# Antibody substitutions against a cyclophilin-like fold protein

The target was a cyclophilin-like fold protein from Actinomycetes, possibly one domain of a longer chain.

Target sequence: MVDVTLEEDNPTTRDLLTRLPTTLRLEEFAGREKIGYPSPGLIVEGSPGSDPEDGDLIYFTPWGNIGFYYDASGIDYSEKTIHLGSYDATPDQLAAFDDTDVTIEVVP

Starting antibody Fv: VH: EVTLKESGPALVKPTQTLTLTCTFSGFSKLLGGELDGWIRQPPGKALEWLANIGFDDDKYYNPSLKNRLTISKDTSKNQVVLTMTNMDPVDTATYYCARFVKSGVSVWGQGTMVTVSS VL: DIQMTQSPSSLSASVGDRVTITCLASEDILGALAWYQQKPGKAPKLLIYAANQLESGVPSRFSGSGSGTDYTLTISSLQPEDFATYYCQQNFDLLFTFGGGTKVEIK

The predicted pose of the binder on its target:
């Protein structure tokens, strides 16, 4: 179990919240992040871009993926990288989710 | 495993419309993060991406060709169809259907040669 | 849209040589770059994705590097089977722009 905090109030985070609980299949990407593809894609109009940091939860608009960044070094600001929030997990905890279905849900 | 089969070789006259069909088999349903589409290669020249269609029926076209291209899918037949209007001899190429993922082109068809000549 | 400029357009090298091919993007693509090998009469084969990730089954003499707009494919010790044309491709924005290709000739 990984604690996620949605730190932003933007059209994208509001859309994500309307879908919870939801299930994503997570996979490793590029030694930088774990990604999953919500279906349908999240609303993006009106949400600002970001410069991701380690521990960020993001939505990358071209591919429609949620990302859990653990190595954002060398990734610059992009208007296409929407910041959603942050998560509290070690790389080992996050690696346990590779090629698995995870459920994202609101907790009391 | 996904396999792809293009419609066979075509001879087309200038100004005619080309229609290509790609049939997918195996675990062929598009999922989030997957696109199906087309790439062409004129003999001895570089690869050129043409068009993609996504899970949500979102369509993406090469900007230099977008007024000539239409892509669609028929999920019940596991097919993706490309039309290209007003063909010209410079459009002579091998046309590949392909599946695209975030890492790149994950599956290529064998390719079909399209010749545009009088 | 994002243009990809690949250089050189061709090169000749001997077996055992180190070969370097470069690809320049017209804007920052955040490492969203793939490299393909194509042999005559065949569809291209993915070698490298996400700038530096080696595709399964690809020999370790192939490597990728770069960030931002500047990317490099390296073959550390050229083998006879590496005679081919190599293409870079950006997949940052779903418009999948290819570079112009580099033909590698041995001898």
């Amino acid at each position: 179990m990984v604690d996620v905090t949605l730190e932003e109030d933007n059209p994208t985070t509001r859309d994500l919240l309307t879908r919870l609980p939801t299930t994503l299949r997570l996979e490793e990407f590029a030694g930088r992040e774990k990604i999953g593809y919500p279906s349908p894609g999240l609303i993006v109009e009106g949400s600002p871009g970001s410069d991701p940091e380690d521990g960020d939860l993001i939505y990358f608009t071209p591919w429609g993926n949620i990302g859990f960044y653990y190595d954002a070094s060398g990734i610059d600001y992009s208007e296409k990288t929407i910041h959603l929030g942050s998560y509290d997990a070690t790389p080992d905890q996050l690696a346990a989710f590779d090629d698995t279905d995870v459920t994202i849900e609101v907790v009391p | 495993e996904v396999t792809l089969k293009e419609s066979g070789p075509a001879l087309v006259k200038p100004t005619q419309t080309l229609t290509l069909t790609c049939t997918f088999s195996g675990f062929s349903k598009l999922l989030g993060g997957e696109l199906d589409g087309w790439i062409r290669q004129p003999p001895g020249k570089a690869l050129e991406w043409l068009a993609n269609i996504g899970f949500d029926d979102d369509k993406y076209y090469n900007p230099s060709l977008k007024n000539r291209l239409t892509i669609s899918k028929d999920t019940s037949k596991n097919q993706v169809v490309l039309t290209m209007t007003n063909m010209d001899p410079v459009d002579t190429a091998t046309y590949y259907c392909a599946r695209f993922v975030k890492s790149g082109v994950s599956v290529w068809g064998q390719g079909t040669m399209v010749t545009v000549s009088s | 849209d994002i243009q990809m400029t690949q250089s050189p357009s061709s090169l000749s090298a001997s077996v055992g040589d180190r070969v370097t091919i470069t690809c320049l993007a017209s804007e920052d693509i955040l490492g969203a770059l793939a490299w393909y090998q194509q042999k005559p009469g065949k569809a291209p084969k993915l070698l490298i994705y996400a700038a530096n990730q080696l595709e399964s089954g690809v020999p370790s003499r192939f490597s990728g590097s770069g960030s931002g707009t500047d990317y490099t494919l390296t073959i550390s010790s050229l083998q006879p089977e590496d005679f081919a044309t190599y293409y870079c491709q950006q997949n940052f924005d779903l418009l999948f722009t290819f570079g112009g290709g580099t033909k590698v000739e041995i001898k």

The site combined target strands bearing Phe29, Arg32, Glu33, Phe60 and Asn65 with loops around Ser39, Trp63 and Asp76. Numbering is sequential along each chain, and antibody residues are marked heavy-chain or light-chain. All structures and effects on binding came from a structure prediction model, so they are presumably sensible estimates, but none was measured.

Each variant was built on and compared with the template, the best design so far, beginning with the starting antibody.

## Heavy-chain G33Y + F55Q + K102I

This variant was predicted to impair binding and was dropped. Heavy-chain Lys102 had lain against target Phe29, Phe60 and Trp63, with a salt bridge to Glu33 and a hydrogen bond to Asn65. Isoleucine kept only Phe29 and Trp63. Heavy-chain Gln55 lost the packing on target Ser39, while heavy-chain Tyr33 gained packing on target Tyr37 and Trp63. The losses probably outweighed that gain.

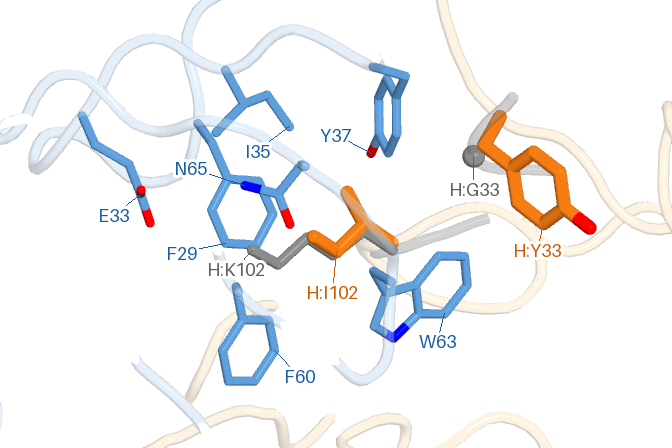
Heavy-chain K102I and G33Y, with old side chains gray, new ones orange, and target residues including Glu33, Tyr37 and Trp63 blue. Each close-up shows one of several predicted models, with close polar atoms joined by dashes; the text goes by what most predictions agree on, which may be fewer bonds.

## Light-chain N91V

Predicted binding was essentially unchanged, and the template stayed. Light-chain residue 91 lost its backbone hydrogen bond with target Trp63, and the antibody shifted. Some packing on target Phe29 and Phe60 disappeared, but heavy-chain Gly33 and Phe55 formed backbone hydrogen bonds with target Trp63 and Pro62, respectively, which may have compensated.

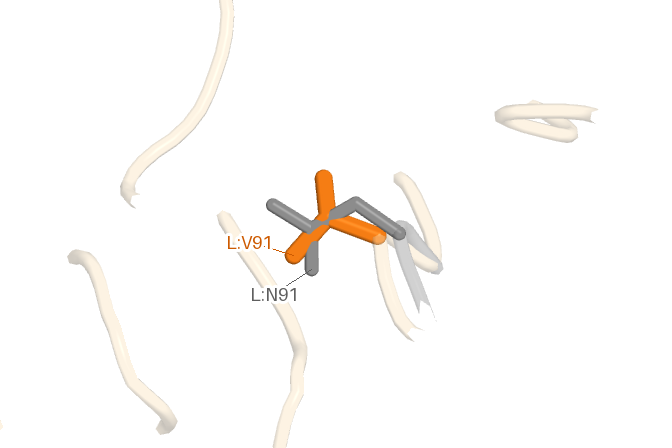
Light-chain N91V, with the old antibody laid onto the new pose.

## Heavy-chain G33Y + D56N + F100G

Together these substitutions were predicted to impair binding severely, and none was kept. Heavy-chain Tyr33 rested against target Tyr37, while the other two positions gave up only marginal contacts, too little to explain the result. Replacing phenylalanine with flexible glycine may have loosened CDR-H3, but that effect was not isolated.

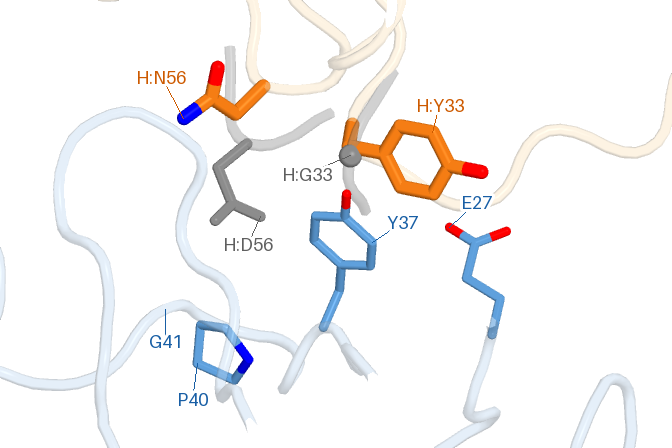
Heavy-chain G33Y and D56N near target Tyr37, Pro40 and Gly41.

## Heavy-chain F100I

This substitution was predicted to improve binding, and the variant became the template. Both phenylalanine and isoleucine only grazed target Trp63, so direct contacts did not explain the gain. The smaller, branched side chain may have fitted better within the antibody.

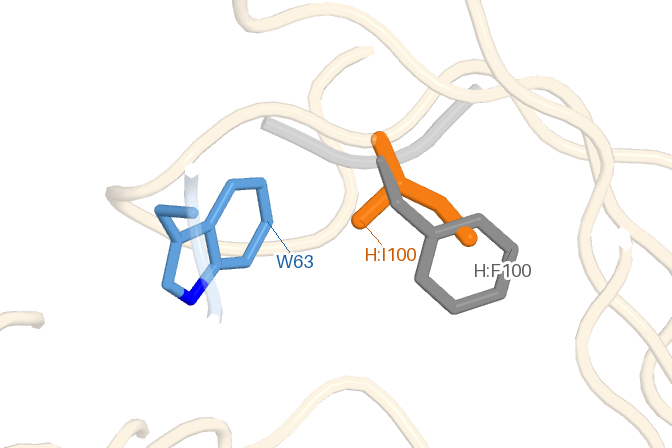
Heavy-chain F100I beside target Trp63.

## Light-chain N91V

On the updated template, N91V was predicted to impair binding and was set aside. The antibody shifted again, trading the light-chain hydrogen bond with target Trp63 for heavy-chain backbone bonds. This time heavy-chain Lys102 lost its hydrogen bond to target Asn65 as well as its packing on Phe60, which perhaps tipped the balance.

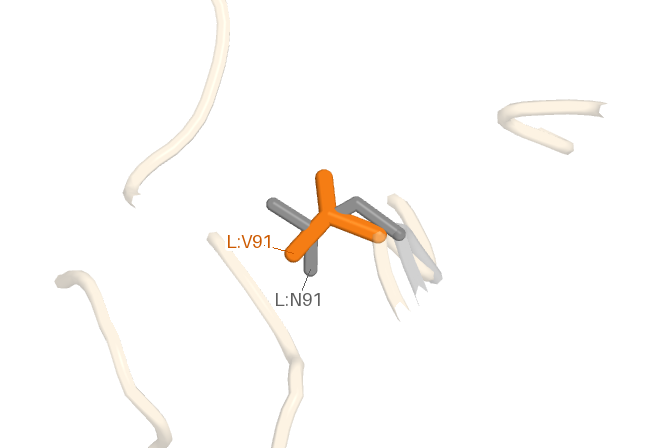
Light-chain N91V, with the old antibody superimposed on the new pose.

## Heavy-chain G33Y + light-chain Q53I + L94I

The combination was predicted to impair binding greatly and was discarded. Light-chain Ile53 and Ile94 preserved the contacts with target Ala30 and Trp63, and heavy-chain Tyr33 met target Tyr37. Light-chain Ala50 lost its packing on target Phe29, a modest change that hardly accounted for so large a decline.

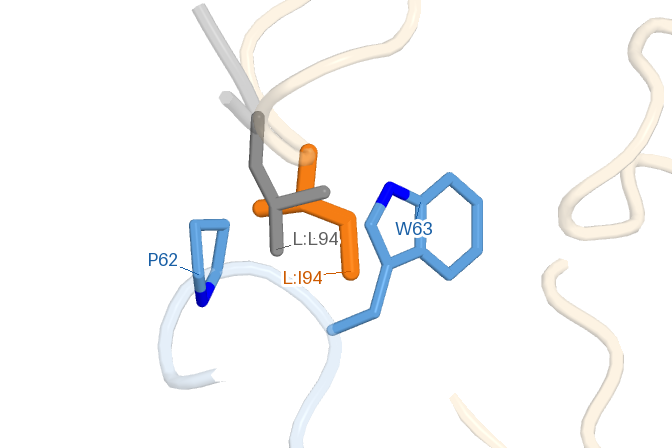
Light-chain L94I beside target Pro62 and Trp63.

## Heavy-chain G32L + K102Y + light-chain F92L

These substitutions were predicted to impair binding, so the template stood. Heavy-chain Leu32 reached target Ser39, and light-chain Leu92 maintained the packing on target Phe60 and Lys80. Heavy-chain Tyr102 kept the lysine's three aromatic partners and added target Ile35, but lost the hydrogen bond to Asn65. Extra packing may have been a poor replacement for that polar contact.

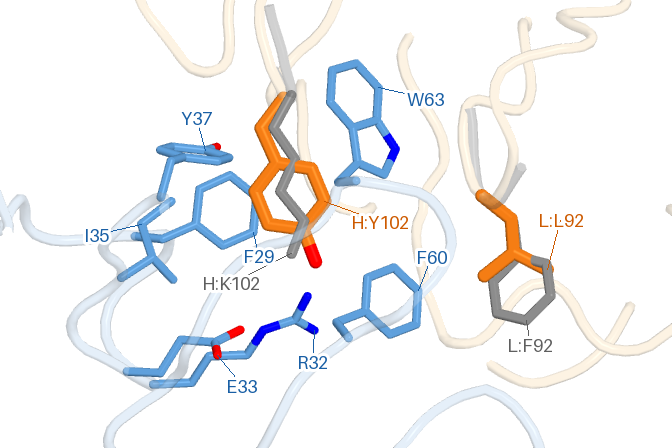
Heavy-chain K102Y and light-chain F92L among target residues including Phe29, Ile35, Phe60 and Trp63.

## Light-chain L30Y

Tyrosine here was predicted to impair binding sharply and was not retained. The leucine had touched both Asp76 and Ser78 of the target, whereas tyrosine touched only Ser78. A long, rigid ring probably fitted poorly against this loop, since the lost contact alone seemed a thin explanation.

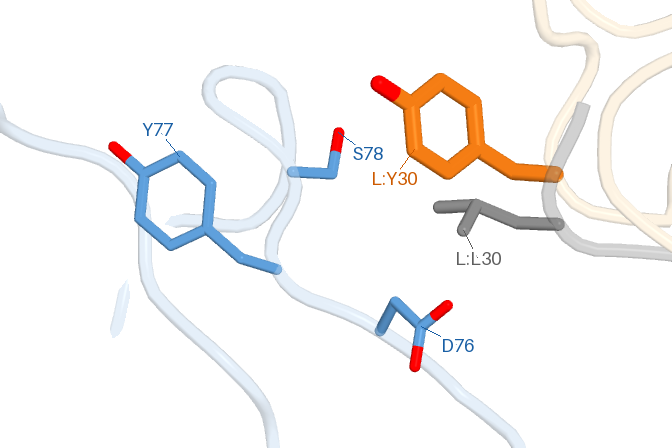
Light-chain L30Y near target Asp76, Tyr77 and Ser78.

## Light-chain L94Y

L94Y was predicted to impair binding and was dropped. The leucine had rested on target Trp63, but tyrosine lay against Pro62 instead. The broad indole ring was presumably the more valuable hydrophobic partner.

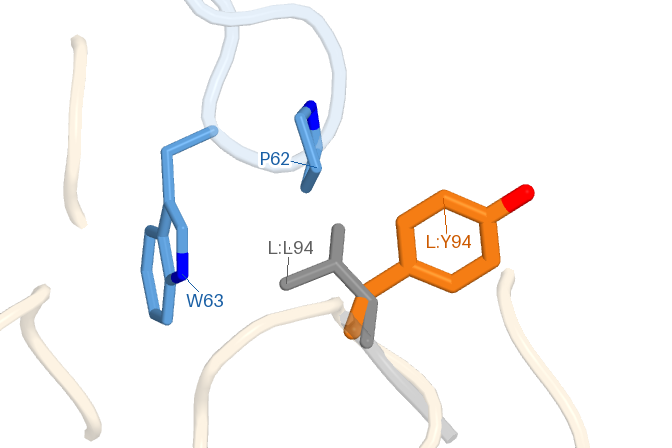
Light-chain L94Y with target Pro62 and Trp63.

## Heavy-chain K102P

Proline was predicted to impair binding severely, so the lysine stayed. Contacts with target Phe29 and Trp63 survived, but the Phe60 packing and Asn65 hydrogen bond did not. Proline lacks lysine's reach and charged tip, and its constrained backbone may also have distorted CDR-H3.

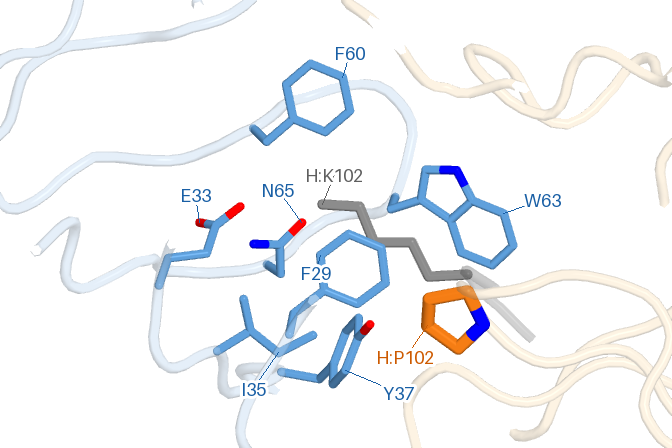
Heavy-chain K102P among target residues including Phe29, Phe60, Trp63 and Asn65.

## Light-chain L94A

Shortening this side chain was predicted to impair binding, and the template was retained. Alanine made no lasting contact with the target. As with tyrosine at this position, the loss of packing on target Trp63 was the likely cost.

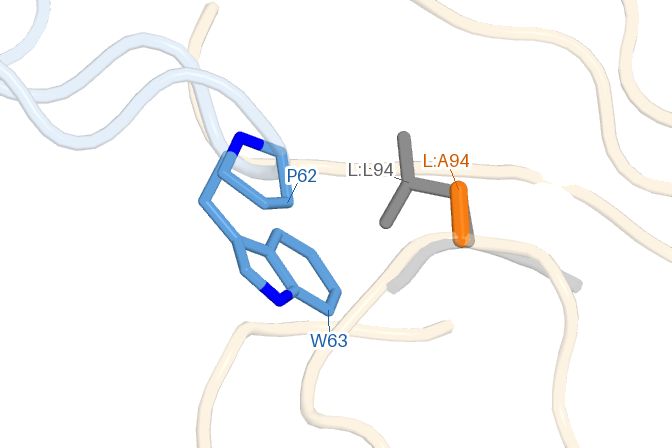
Light-chain L94A near target Pro62 and Trp63.

## Light-chain A32L

A32L was predicted to improve binding and joined the template. Alanine had made no consistent target contact, whereas leucine reached Phe29 and Phe60. Covering these two hydrophobic rings probably supplied the gain, even though light-chain Leu30 lost contact with target Asp76.

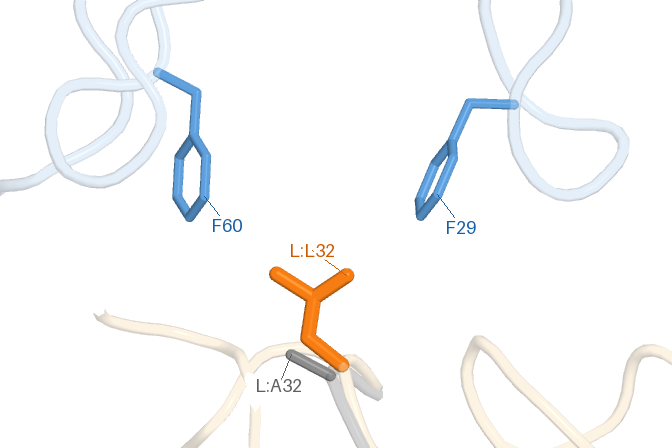
Light-chain A32L beside target Phe29 and Phe60.

## Heavy-chain G32P + light-chain G31K + N91V

This variant was predicted to improve binding, and all three substitutions were carried forward. Heavy-chain Pro32 settled against target Ser39, where glycine had only brushed Tyr37. Light-chain Lys31 added packing on target Arg32, Gly74 and Ile75, despite sharing the arginine's positive charge. Light-chain Ala50 and Asn52 gained hydrogen bonds to that arginine, and this time light-chain Val91 preserved the backbone bond with target Trp63. Replacing two glycines plausibly added surface and stiffened the loops, though no single substitution could be credited.

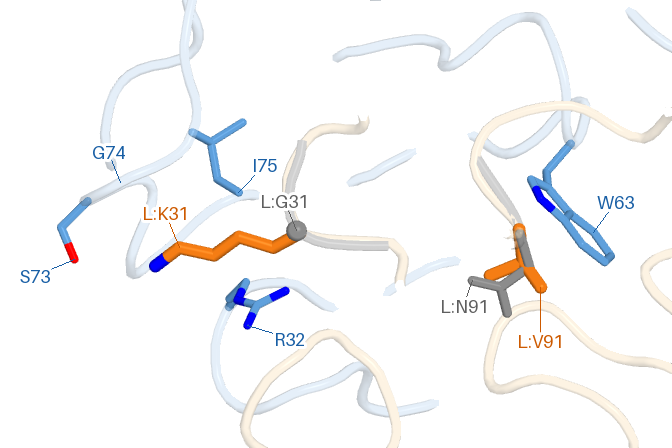
Light-chain G31K and N91V with target residues including Arg32, Trp63, Gly74 and Ile75.

## Light-chain L30I

Isoleucine left predicted binding about the same and was not adopted. It exchanged the leucine's contact with target Ser78 for contacts with Phe60 and Asp76. The position appeared to accept either aliphatic shape, in contrast to the bulkier tyrosine.

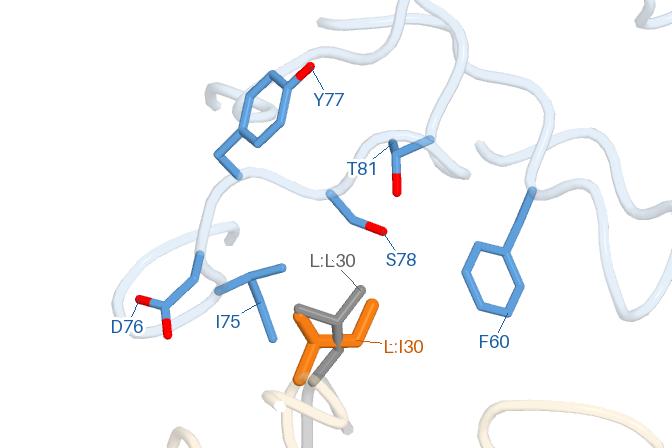
Light-chain L30I near target residues including Phe60, Asp76 and Ser78.

## Heavy-chain D56E + V101Y + K102R

No appreciable change in binding was predicted, and the template stayed. Heavy-chain Glu56 kept the aspartate's contacts with target Ser39 and Pro40 and added a hydrogen bond to the Gly41 backbone. Heavy-chain Tyr101 remained peripheral. Heavy-chain Arg102 retained the template's salt bridge to target Glu33 and packing on Phe29 and Trp63, but lost Phe60 and Asn65. Gains and losses may have cancelled.

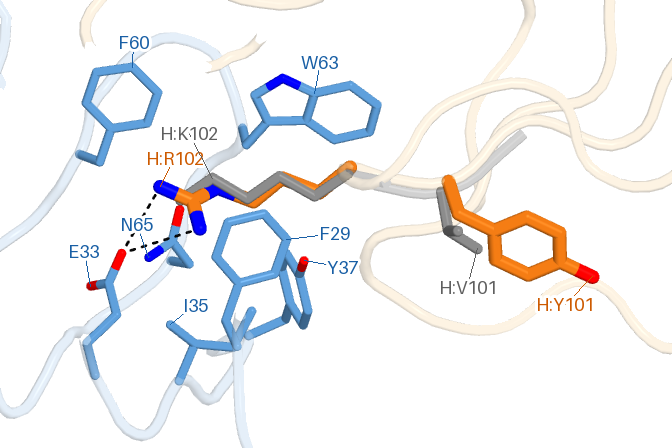
Heavy-chain K102R and V101Y with target residues including Phe29, Glu33, Trp63 and Asn65.

## Heavy-chain F55Y + S103T + light-chain V91L

This set was predicted to be roughly neutral for binding and was not kept. Heavy-chain Tyr55 lay on target Ser39 as phenylalanine had. Heavy-chain Thr103 made firmer contact with target Phe29, and light-chain Leu91 added packing on target Trp63 while keeping the backbone bond. The extra contacts brought no evident net benefit.

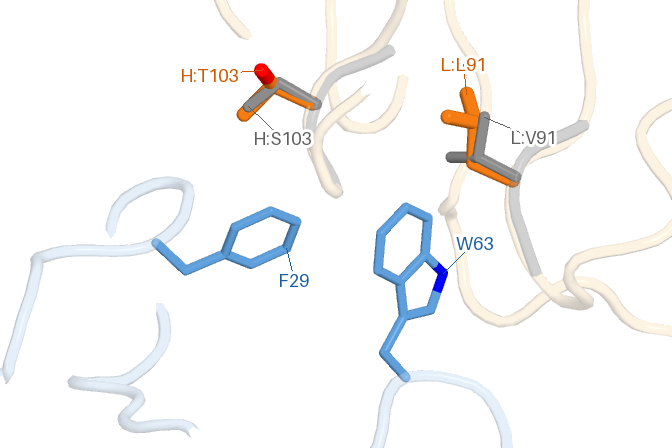
Light-chain V91L and heavy-chain S103T beside target Phe29 and Trp63.

## Heavy-chain G33M + D56L + light-chain V91K

These changes were predicted to impair binding and were discarded. Heavy-chain Met33 reached target Tyr37, while heavy-chain Leu56 still touched target Pro40 but lost the hydrogen bond to Ser39. Light-chain Lys91 kept the backbone bond with target Trp63, and heavy-chain Lys102 lost its salt bridge to target Glu33. The two missing polar interactions were plausible causes.

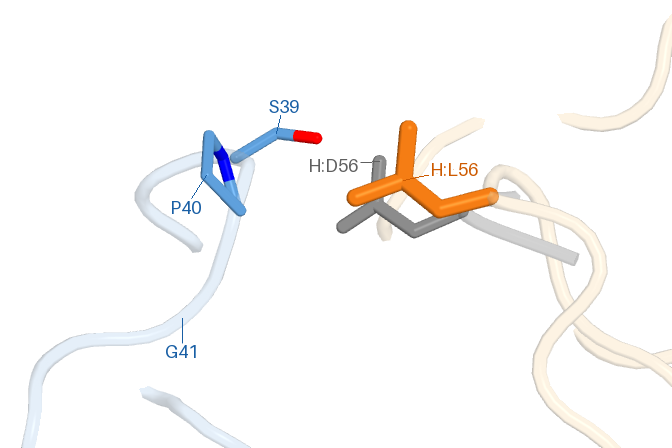
Heavy-chain D56L near target Ser39, Pro40 and Gly41.

## Heavy-chain G32P + F100I + light-chain G31K + A32L + N91V

The best design overall carried these five substitutions, which together were predicted to improve binding greatly over the starting antibody. Its interface was modelled with confidence.

Final sequence: VH: EVTLKESGPALVKPTQTLTLTCTFSGFSKLLPGELDGWIRQPPGKALEWLANIGFDDDKYYNPSLKNRLTISKDTSKNQVVLTMTNMDPVDTATYYCARIVKSGVSVWGQGTMVTVSS VL: DIQMTQSPSSLSASVGDRVTITCLASEDILKLLAWYQQKPGKAPKLLIYAANQLESGVPSRFSGSGSGTDYTLTISSLQPEDFATYYCQQVFDLLFTFGGGTKVEIK

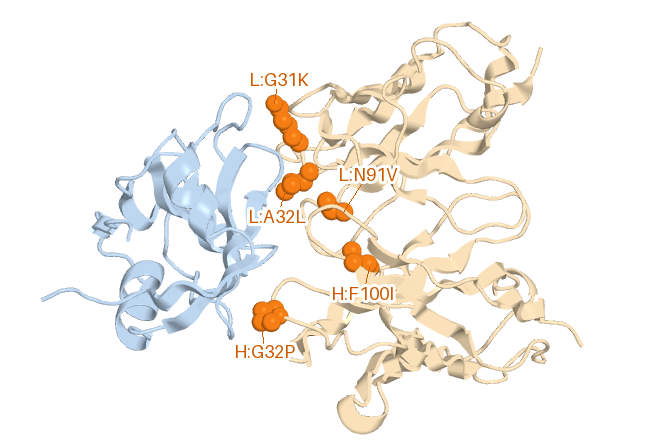
The whole final complex, with the target pale blue, the antibody pale orange and side chains that differ from the start as orange spheres.

## What the target wanted from a binder

The predictions favored hydrophobic cover for target Phe29, Phe60 and Trp63. Light-chain Leu32 spanned both phenylalanines, light-chain Phe92 also met target Phe60, and heavy-chain Leu35 joined light-chain Leu94 and Phe96 around the tryptophan. Heavy-chain position 102 suited a long, positively charged side chain, with lysine touching all three rings while bonding to target Glu33 and Asn65.

Around this core, the predictions favored leucine or isoleucine at light-chain 30 and isoleucine over phenylalanine at heavy-chain 100. Support for heavy-chain Pro32, light-chain Lys31 and an acidic hydrogen-bonding residue at heavy-chain 56 came only from combined substitutions. Light-chain Val91 depended on its surroundings and brought no gain alone.

The substitutions to avoid were tyrosine at light-chain 30, tyrosine or alanine at light-chain 94, and proline at heavy-chain 102. Every variant that removed the charge at heavy-chain 102 or enlarged heavy-chain Gly33 was predicted to impair binding, although that glycine was never changed on its own.